Client: My target is a SAM-dependent methyltransferase from Trebonia, or possibly one domain of it: MAHDGGHWVKPGLIDITVPNAARASDFLHGGQDHFAADRKAAAALIESAPSVAAFPASARAFRCRVVRYLAADAGIRQFLDVGDGLVPPGNTHEVAQAADPTCRIVYVESDPMVFAHANATLTSAPGGMVSCVDGDIADVDGIVSGAGLSGVGRSGASAFASDVPRPGDGAILDVGQPVAVLLLSTLSHVPSAADAANLVTALMNALLSGSYLAIYHLASDLDPSLVAAIEQWNAAATMPIVLRSSAEIAALVTGLDLVPPGLVPVNDWRPDSSDPPAAAQVPIHGLVARKP

My starting design is an 81-residue minibinder: MKKEIKKLSEEDLKELKEILEKYKEEGIVSDEDYKKILEIAERGGFYDSTNPKLAIYKLLKYTGENGDIEAINLLFNLFLK

Structure prediction before any mutation:
């Protein structure tokens, strides 16, 4: 026998029969990376909480305004976009590199389908860099190390990419320069407030003064129908979604300086006349904060 | 006129599954078999560029829509290589 029985990837890395938050979110955003179970779960969310239909446009608009501010006004050239599979990759680097093509962006994705699609489609402006690495939001040390922010060279280990050619040292962020960390819906998958606060603290402690944090978070205090819909989602899904009030979100970023207007609903954070018209209020809070 | 329908013929689907079974047993895909996978993707309307990884990804999605969990995971592993 030429093979020792270890020559193929274990079945079940991608399970299309169970609704997945990343794939359901991709469906809501009009993407292509979902299956029937995900679509059914997403449709049930919209039926229970109609405001969910407006989430993709509002979330995308907030992301674009925030990244534009960070790249064009705050002078940030490095971005760590930590996805939990709910927001498709691609907008951060496009907006950042439109402001300055030398911007470097690392996307962190935990869902293998989102990761695969990102690796097949993401491209960088000349002189810049775009990389997508796999990562678990619960493993902050792994994210920091994998992005090059621990001061130790990237190990190259990836749960999804055993033999895929990797970008050289240029795919890693430089800990010696400010970084903007984006946690856009990411903390909605961290149910413990203590764990969420510790995660934010650990990420920001790895960064220089003058680095930034951007958050948007599903709200517990803006739309009661969302609360009911998420309870239904959580009964069927493998990863719970937690909703937080404005006060609970503010508690997660204690010690950081909020960029005006501070913690507000996403459609109220520095709105731009070029944004799509808001069809309805969305129950999502957003903020941008600076590490003093 | 109807839009192009992205679908594999029965013969192409059979050939794809034979290549994937060989990959499962041997742990590698030959250059010849890799080219056959890309040709299958092209015939099915999934490959419209010089981006082979995107073609593999689209085949992965197609097999997943058909409920073939083993094929989706074999194609995912091939995509990573």
């Amino acid at each position: 026998m030429a093979h020792d029985g270890g020559h193929w990837v274990k079945p079940g890395l991608i399970d299309i029969t169970v609704p997945n938050a990343a794939r359901a979110s991709d469906f809501l955003h009009g993407g292509q990376d979902h299956f029937a179970a995900d679509r059914k779960a997403a449709a049930a969310l919209i039926e229970s909480a109609p405001s969910v239909a407006a989430f993709p446009a509002s979330a995308r608009a907030f992301r674009c305004r925030v990244v534009r501010y960070l790249a064009a006004d705050a002078g940030i050239r490095q971005f760590l976009d930590v996805g939990d599979g709910l927001v498709p990759p691609g907008n951060t680097h496009e907006v950042a590199q439109a402001a300055d093509p030398t911007c470097r962006i690392v996307y962190v994705e935990s869902d293998p389908m989102v990761f695969a699609h990102a690796n097949a489609t993401l491209t960088s402006a000349p002189g810049g860099m775009v990389s997508c690495v796999d990562g678990d939001i619960a493993d902050v040390d792994g994210i920091v190390s994998g992005a090059g922010l621990s001061g130790v060279g990237r190990s190259g280990a990836s749960a999804f990419a055993s033999d895929v050619p990797r970008p050289g040292d240029g795919a890693i962020l430089d800990v010696g320069q400010p970084v903007a960390v984006l946690l856009l819906s990411t903390l909605s998958h961290v149910p413990s407030a203590a764990d969420a606060a510790n995660l934010v603290t650990a990420l920001m402690n790895a960064l220089l003064s003058g680095s930034y944090l951007a958050i948007y978070h599903l709200a517990s205090d803006l739309d009661p129908s969302l609360v009911a819909a998420i309870e239904q989602w959580n009964a069927a899904a493998t990863m719970p979604i937690v909703l937080r009030s404005s006060a609970e979100i503010a508690a997660l970023v204690t010690g950081l300086d909020l960029v005006p207007p501070g913690l507000v609903p996403v459609n109220d954070w520095r709105p731009d006349s070029s944004d799509p018209p808001a069809a309805a209020q969305v129950p999502i809070h957003g903020l941008v904060a600076r590490k003093p | 006129m109807k839009k192009e329908i992205k679908k594999l013929s029965e013969e192409d689907l059979k050939e794809l599954k034979e290549i994937l079974e060989k990959y499962k047993e041997e742990g590698i895909v030959s250059d010849e078999d890799y080219k056959k996978i890309l040709e299958i993707a092209e015939r099915g309307g999934f490959y419209d560029s010089t981006n082979p990884k995107l073609a593999i990804y689209k085949l992965l999605k197609y097999t997943g829509e058909n409920g073939d969990i083993e094929a989706i995971n074999l194609l995912f592993n091939l995509f990573l290589k």

How does it sit on the target?

Consultant: All structures and binding outcomes here are computed predictions, not assay measurements. The binder mainly uses helices 3 and 4. On helix 3, Y57 hydrogen-bonds to target D33 and lies against target M113, A116 and H117. Binder L60 meets target M113, K61 bonds to the backbone of target Q32, and E65 forms a salt bridge with target R39. On helix 4, I69, I72 and N73 follow the target loop carrying I14 and I16, while F76, F79 and L80 cover the target helix running from P112 to A120.

Client: What do I to Q at position 69 and I to L at position 72 do?

Consultant: This variant ranks better and becomes the best design so far. Binder I69 only rests against target I16, whereas Q69 also hydrogen-bonds to its backbone and touches target D15. L72 keeps isoleucine's partners, target I14 and F35. An amide pairing with exposed loop backbone plausibly helps, but the mutations share the credit.

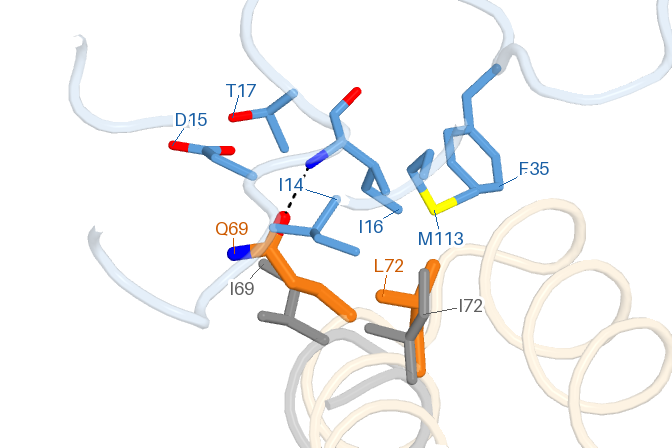
I to Q at position 69 and I to L at position 72 near target I14, D15, I16 and F35, with old side chains gray, new ones orange and target residues blue. Dashes in these pictures mark polar contacts in a single prediction; the text counts only contacts that most of the models share.

Client: Building on that, what about K to L at position 6 and N to R at position 73?

Consultant: The pair ranks far worse. Binder K6 has no lasting target contact, while N73 touches target L13 and I14 and bonds to the I14 backbone. The variant cannot be placed reliably, so a poor fit for the longer arginine in this design is only a guess.

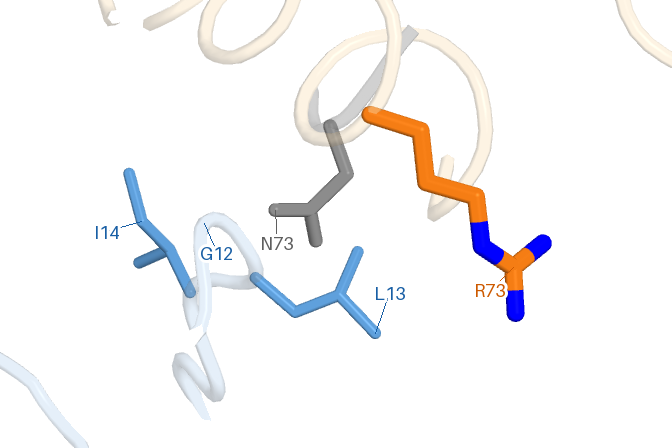
N to R at position 73, overlaid on the earlier pose beside target G12, L13 and I14.

Client: And N to R at position 73 with N to E at position 77?

Consultant: This is predicted to impair binding severely, and no dependable complex emerges. Binder N77 makes no consistent contact. The two setbacks share R73, which suggests that disturbing N73's fit against target I14 is costly in this background.

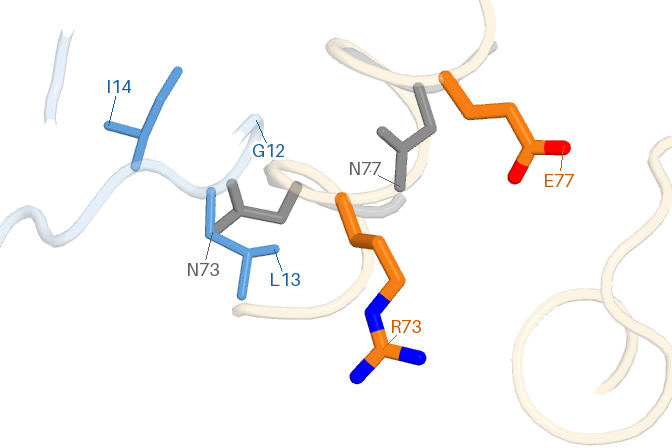
N to R at position 73 and N to E at position 77, superimposed on the earlier pose near target G12, L13 and I14.

Client: How about F to Y at position 46 and Q to E at position 69?

Consultant: The ranking is essentially unchanged, so neither is kept. Neither ring at binder position 46 engages the target. E69 gives up glutamine's backbone bond to target I16 and brings a negative charge near target D15. That looks unfavorable, but the binder repositions, perhaps absorbing the cost.

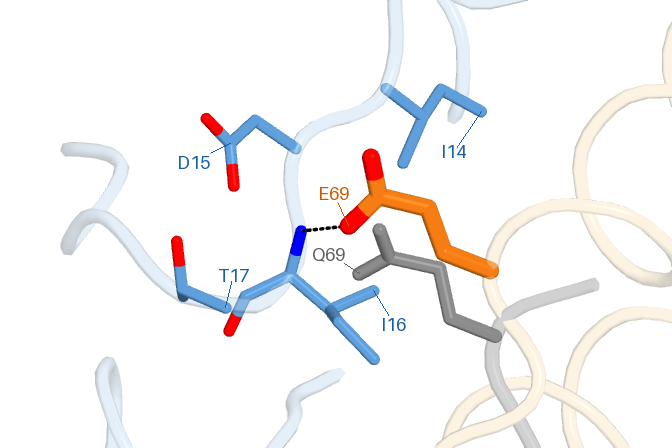
Q to E at position 69 beside target D15 and I16.

Client: What happens with K to D at position 61 and G to A at position 67?

Consultant: The variant underperforms badly in silico, with no trustworthy placement. Binder K61 bonds to the target Q32 backbone and forms a salt bridge with target D33, which a short, acidic aspartate might repel. G67 only grazes target I16, though alanine could also strain that binder loop.

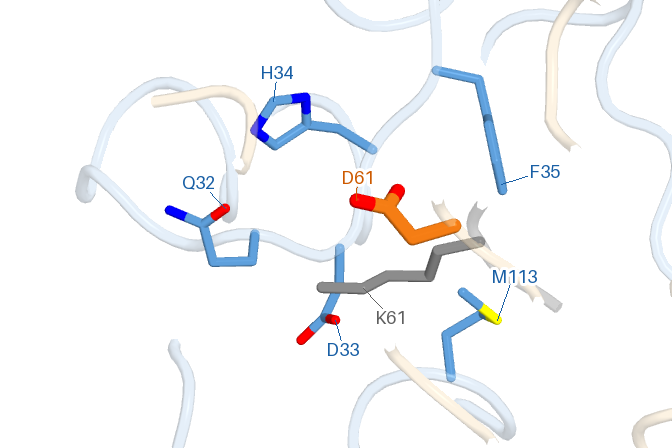
K to D at position 61, overlaid on the earlier pose near target Q32, D33 and M113.

Client: Take E to Y at position 65 with Q to K at position 69.

Consultant: That ranks far worse, and its binding geometry is uncertain. Tyrosine cannot reproduce binder E65's salt bridge to target R39, and lysine lacks the amide that Q69 offers the target I16 backbone. Either loss could matter.

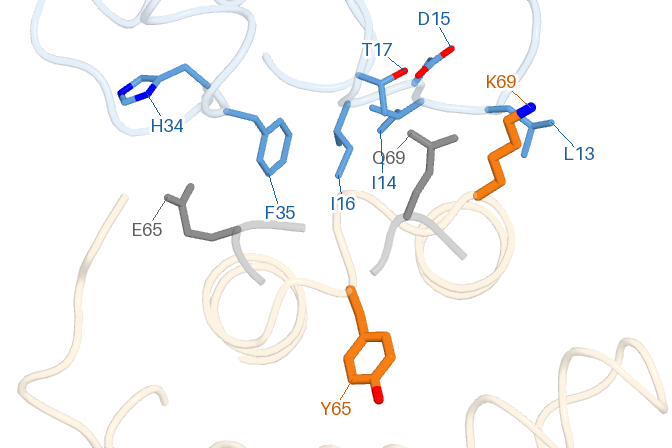
E to Y at position 65 and Q to K at position 69, laid over the earlier pose near target D15, I16 and F35.

Client: What about L to I at position 72 and F to Y at position 79?

Consultant: Predicted binding is greatly impaired, leaving no credible arrangement to inspect. Binder L72 contacts target I14 and F35, as isoleucine does in the starting design. I therefore suspect position 79, where a hydroxyl may suit the small, nonpolar target A116 and A120 poorly, but that mutation is not isolated.

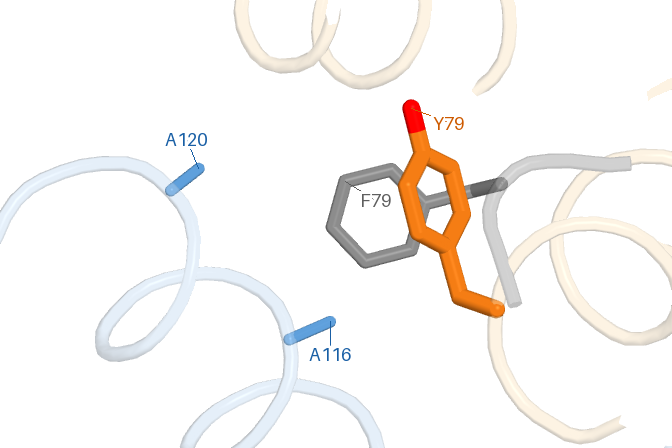
F to Y at position 79, superimposed on the earlier pose by target A116 and A120.

Client: And N to Q at position 51 with E to L at position 65?

Consultant: It ranks far below the best design so far and has no reliable orientation. Binder N51 only brushes target A120, while E65 pairs with target R39. Removing that charge pairing is again a possible cause.

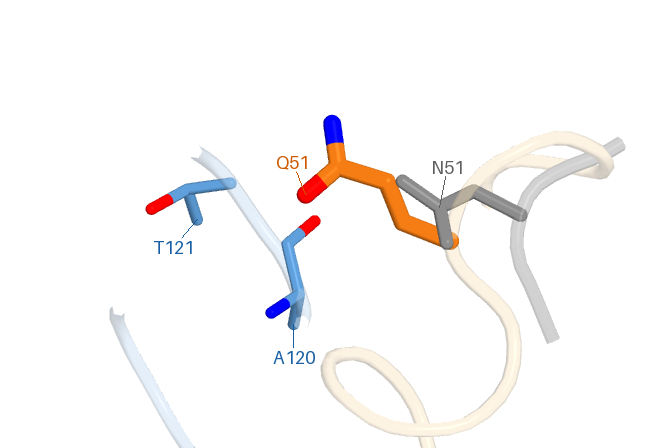
N to Q at position 51, overlaid on the earlier pose near target A120 and T121.

Client: How do L to F at position 60 and Q to R at position 69 fare?

Consultant: They underperform in silico. Binder L60 sits against target M113, and Q69 bonds to the target I16 backbone. A rigid ring and a long cation may fit those sites less well, but the modelled complex is too uncertain to tell.

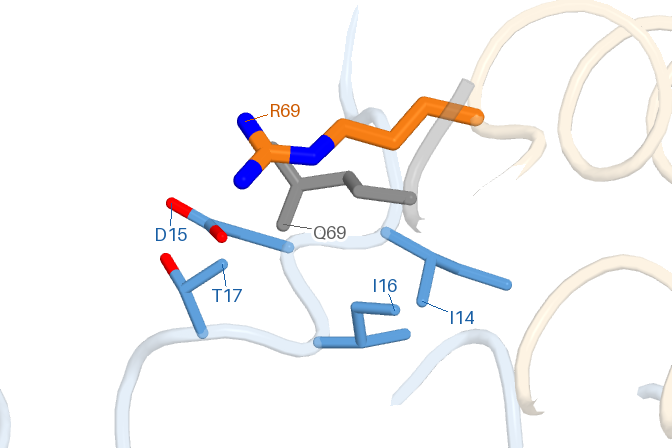
Q to R at position 69 near target D15 and I16.

Client: What about L to M at position 60 and N to E at position 77?

Consultant: This variant ranks far better and is now the best design so far. Binder M60 keeps leucine's contact with target M113 and also reaches target A116, while position 77 still has no regular partner. The binder settles differently: its K53 meets target A120, and its K61 gains a bond to the target H34 backbone, though it loses the target D33 salt bridge and approaches the positive target R39. Flexible methionine may allow a snugger fit, but E77 could contribute too.

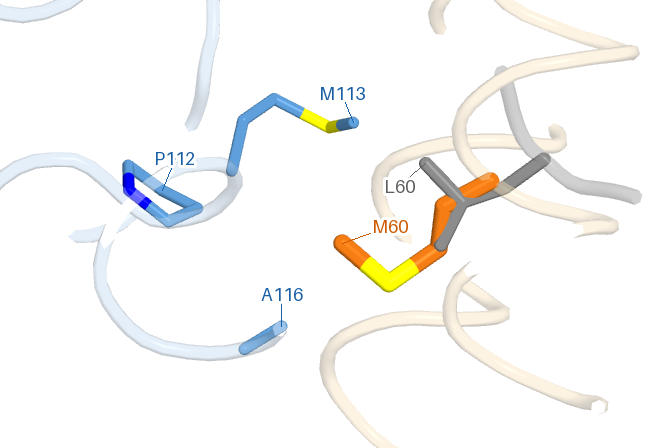
L to M at position 60 beside target P112, M113 and A116.

Client: From there, what do M to L at position 60 and Q to I at position 69 do?

Consultant: Restoring these starting residues is predicted to impair binding sharply, and the placement becomes doubtful. The mutations remove the methionine that reaches target A116 and the amide that bonds to target I16, consistent with at least one being valuable.

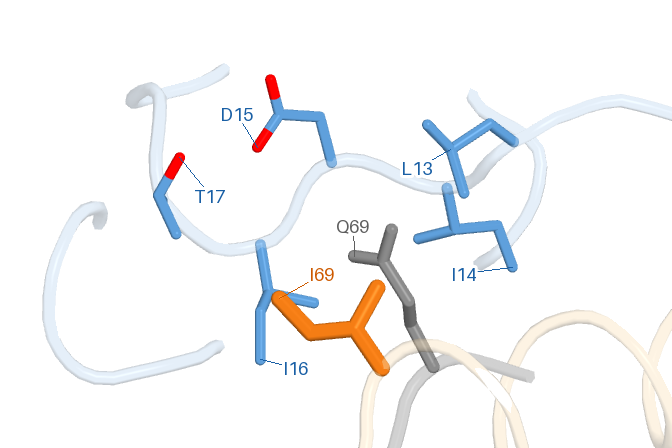
Q to I at position 69 near target I14, D15 and I16.

Client: Consider M to R at position 60 with F to M at position 79.

Consultant: The combination ranks far worse, without a convincing complex. Binder M60 covers target M113 and A116, and F79 covers target A116, N119 and A120. This largely nonpolar surface may resist a buried charge, the loss of a broad ring, or both.

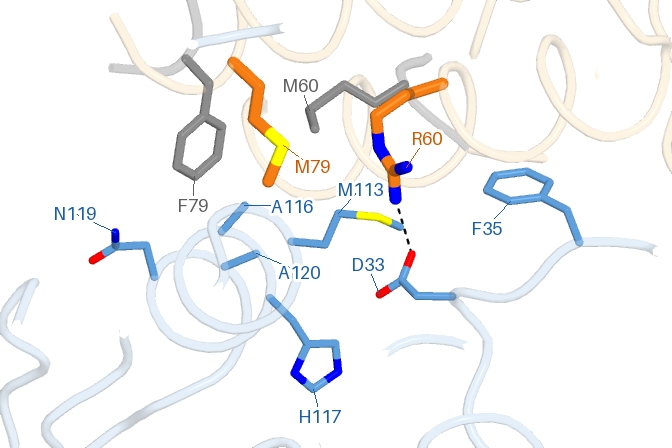
M to R at position 60 and F to M at position 79 near target M113, A116, N119 and A120.

Client: And E to N at position 65 with N to D at position 73?

Consultant: In silico, it underperforms by a wide margin. Binder N65 holds target R39 through a hydrogen bond instead of a salt bridge and leaves target F35. D73 bonds to the backbone of target G12 instead of I14. The binder moves, and its M60 loses target A116, so even modest polar swaps seem able to unseat the interface.

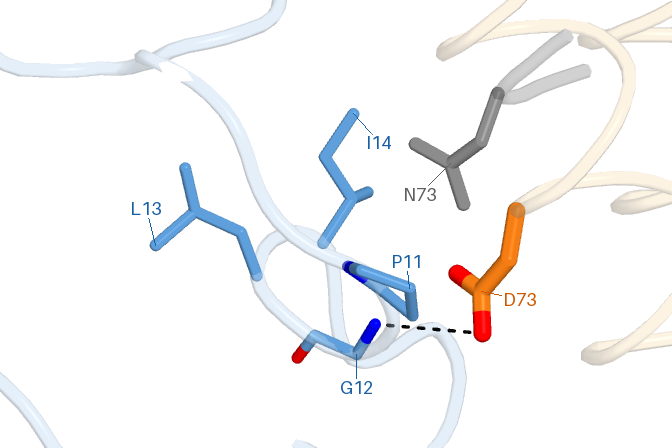
N to D at position 73 beside target P11, G12, L13 and I14.

Client: What comes of Q to E at position 69 and F to L at position 76?

Consultant: They rank far worse. Binder E69 retains the target I16 backbone bond but sits near the acidic target D15. F76 touches target P112, F115 and A116, whereas L76 reaches only target P112 and I14. Binder K61 also loses its backbone bonds. Since E69 is tolerated in an earlier variant, the missing ring is the likelier cause, although the backgrounds differ.

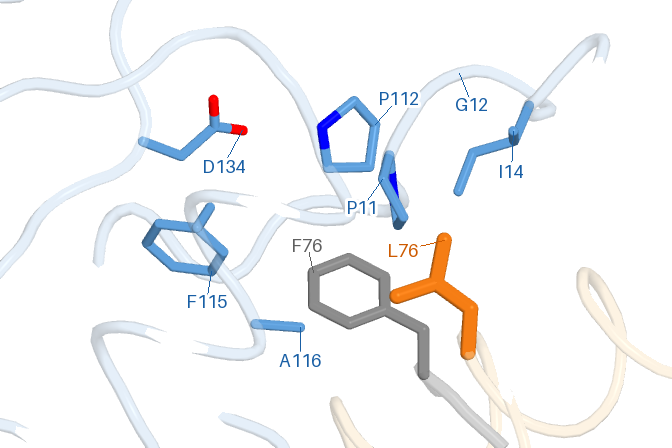
F to L at position 76 among target I14, P112, F115 and A116.

Client: How about L to M at position 72 and L to T at position 80?

Consultant: A large impairment of binding is predicted. Binder M72 keeps target I14 and F35 and adds I16, but T80 gives up leucine's contact with target F115 and merely skims A116. Binder K53 and L54 also leave target A120. Small, polar threonine may cover too little, though methionine could also alter the fit.

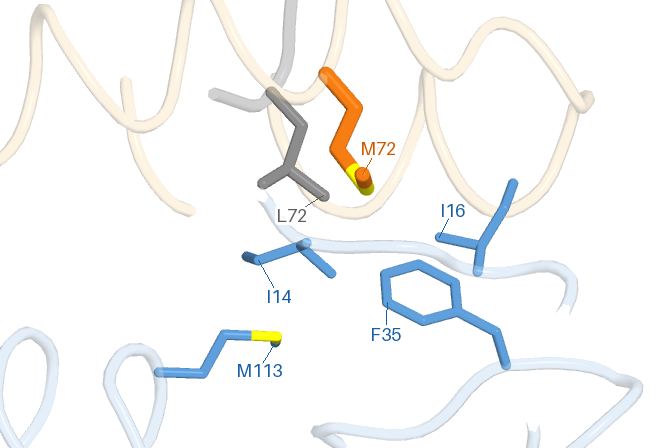
L to M at position 72 near target I14, I16 and F35.

Client: And Y to V at position 57 with E to A at position 65?

Consultant: This one ranks worse. Binder V57 still meets target A116 and H117 but loses tyrosine's hydrogen bond to target D33 and contact with M113. A65 cannot pair with target R39, and binder K61's backbone bonds disappear. The shorter side chains probably leave this polar patch poorly matched.

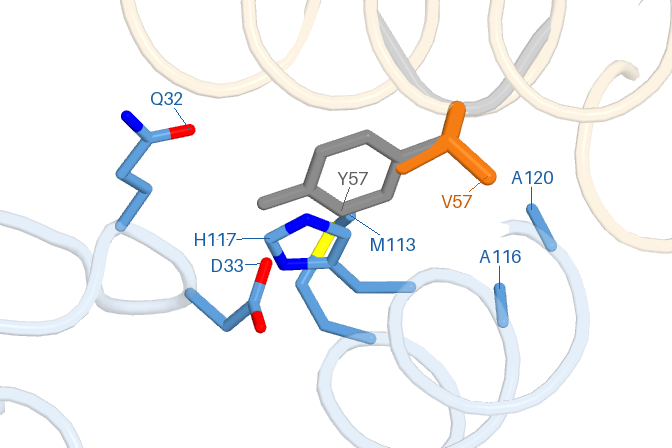
Y to V at position 57 near target D33, M113, A116 and H117.

Client: What do K to L at position 6 and N to R at position 73 do on the best design so far?

Consultant: Here they are predicted to improve binding, and both are kept. Binder position 6 stays off the interface. R73 preserves asparagine's bond to the target I14 backbone and touches target P11 in place of L13. Binder L54, Q69 and F76 gain target T121, D15 and V9, respectively. The same pair ranks far worse before M60 and E77 arrive, so the repositioned binder may have room for arginine. E77 without M60 does not rescue R73 in the earlier variant, which hints that methionine matters.

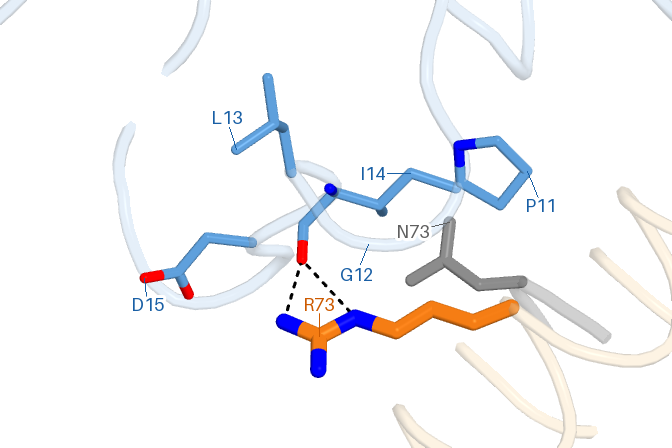
N to R at position 73 beside target P11, L13 and I14.

Client: Which design is best overall?

Consultant: That latest variant, which ranks far better than the start and has a confidently predicted interface. It carries L6, M60, Q69, L72, R73 and E77: MKKEILKLSEEDLKELKEILEKYKEEGIVSDEDYKKILEIAERGGFYDSTNPKLAIYKLMKYTGENGDQEALRLLFELFLK

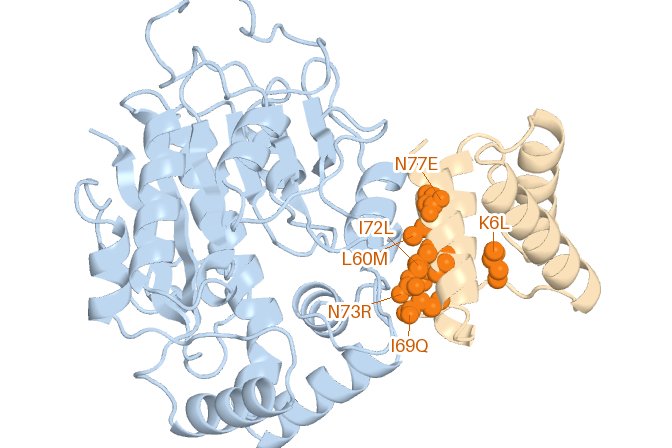
The whole final complex, with the target pale blue, the binder pale orange and side chains that differ from the start as orange spheres.

Client: So what does this target want from a binder?

Consultant: The predictions favor nonpolar coverage of the target helix from P112 to T121, using binder L54, flexible M60 and the rings of Y57, F76 and F79. Binder L72 covers target I14 and F35. Leucine also stays at position 80, though its final partner is target H7.

Around that core, they favor polar side chains with the right reach: binder Y57's hydroxyl for target D33, K61 for the target Q32 and H34 backbone, acidic E65 for target R39, and Q69's amide for the target I16 backbone. Position 73 should bond to the target I14 backbone, with arginine favored only in the design carrying L6, M60 and E77.

They disfavor variants that shrink binder positions 57, 76 or 80, replace F79, put a charge at 60, put an acid at 61 or 73, or remove the acid at 65. Because the mutations come in pairs, each preference is an inference, and a mutation that ranks poorly can deserve another look once the binder sits differently.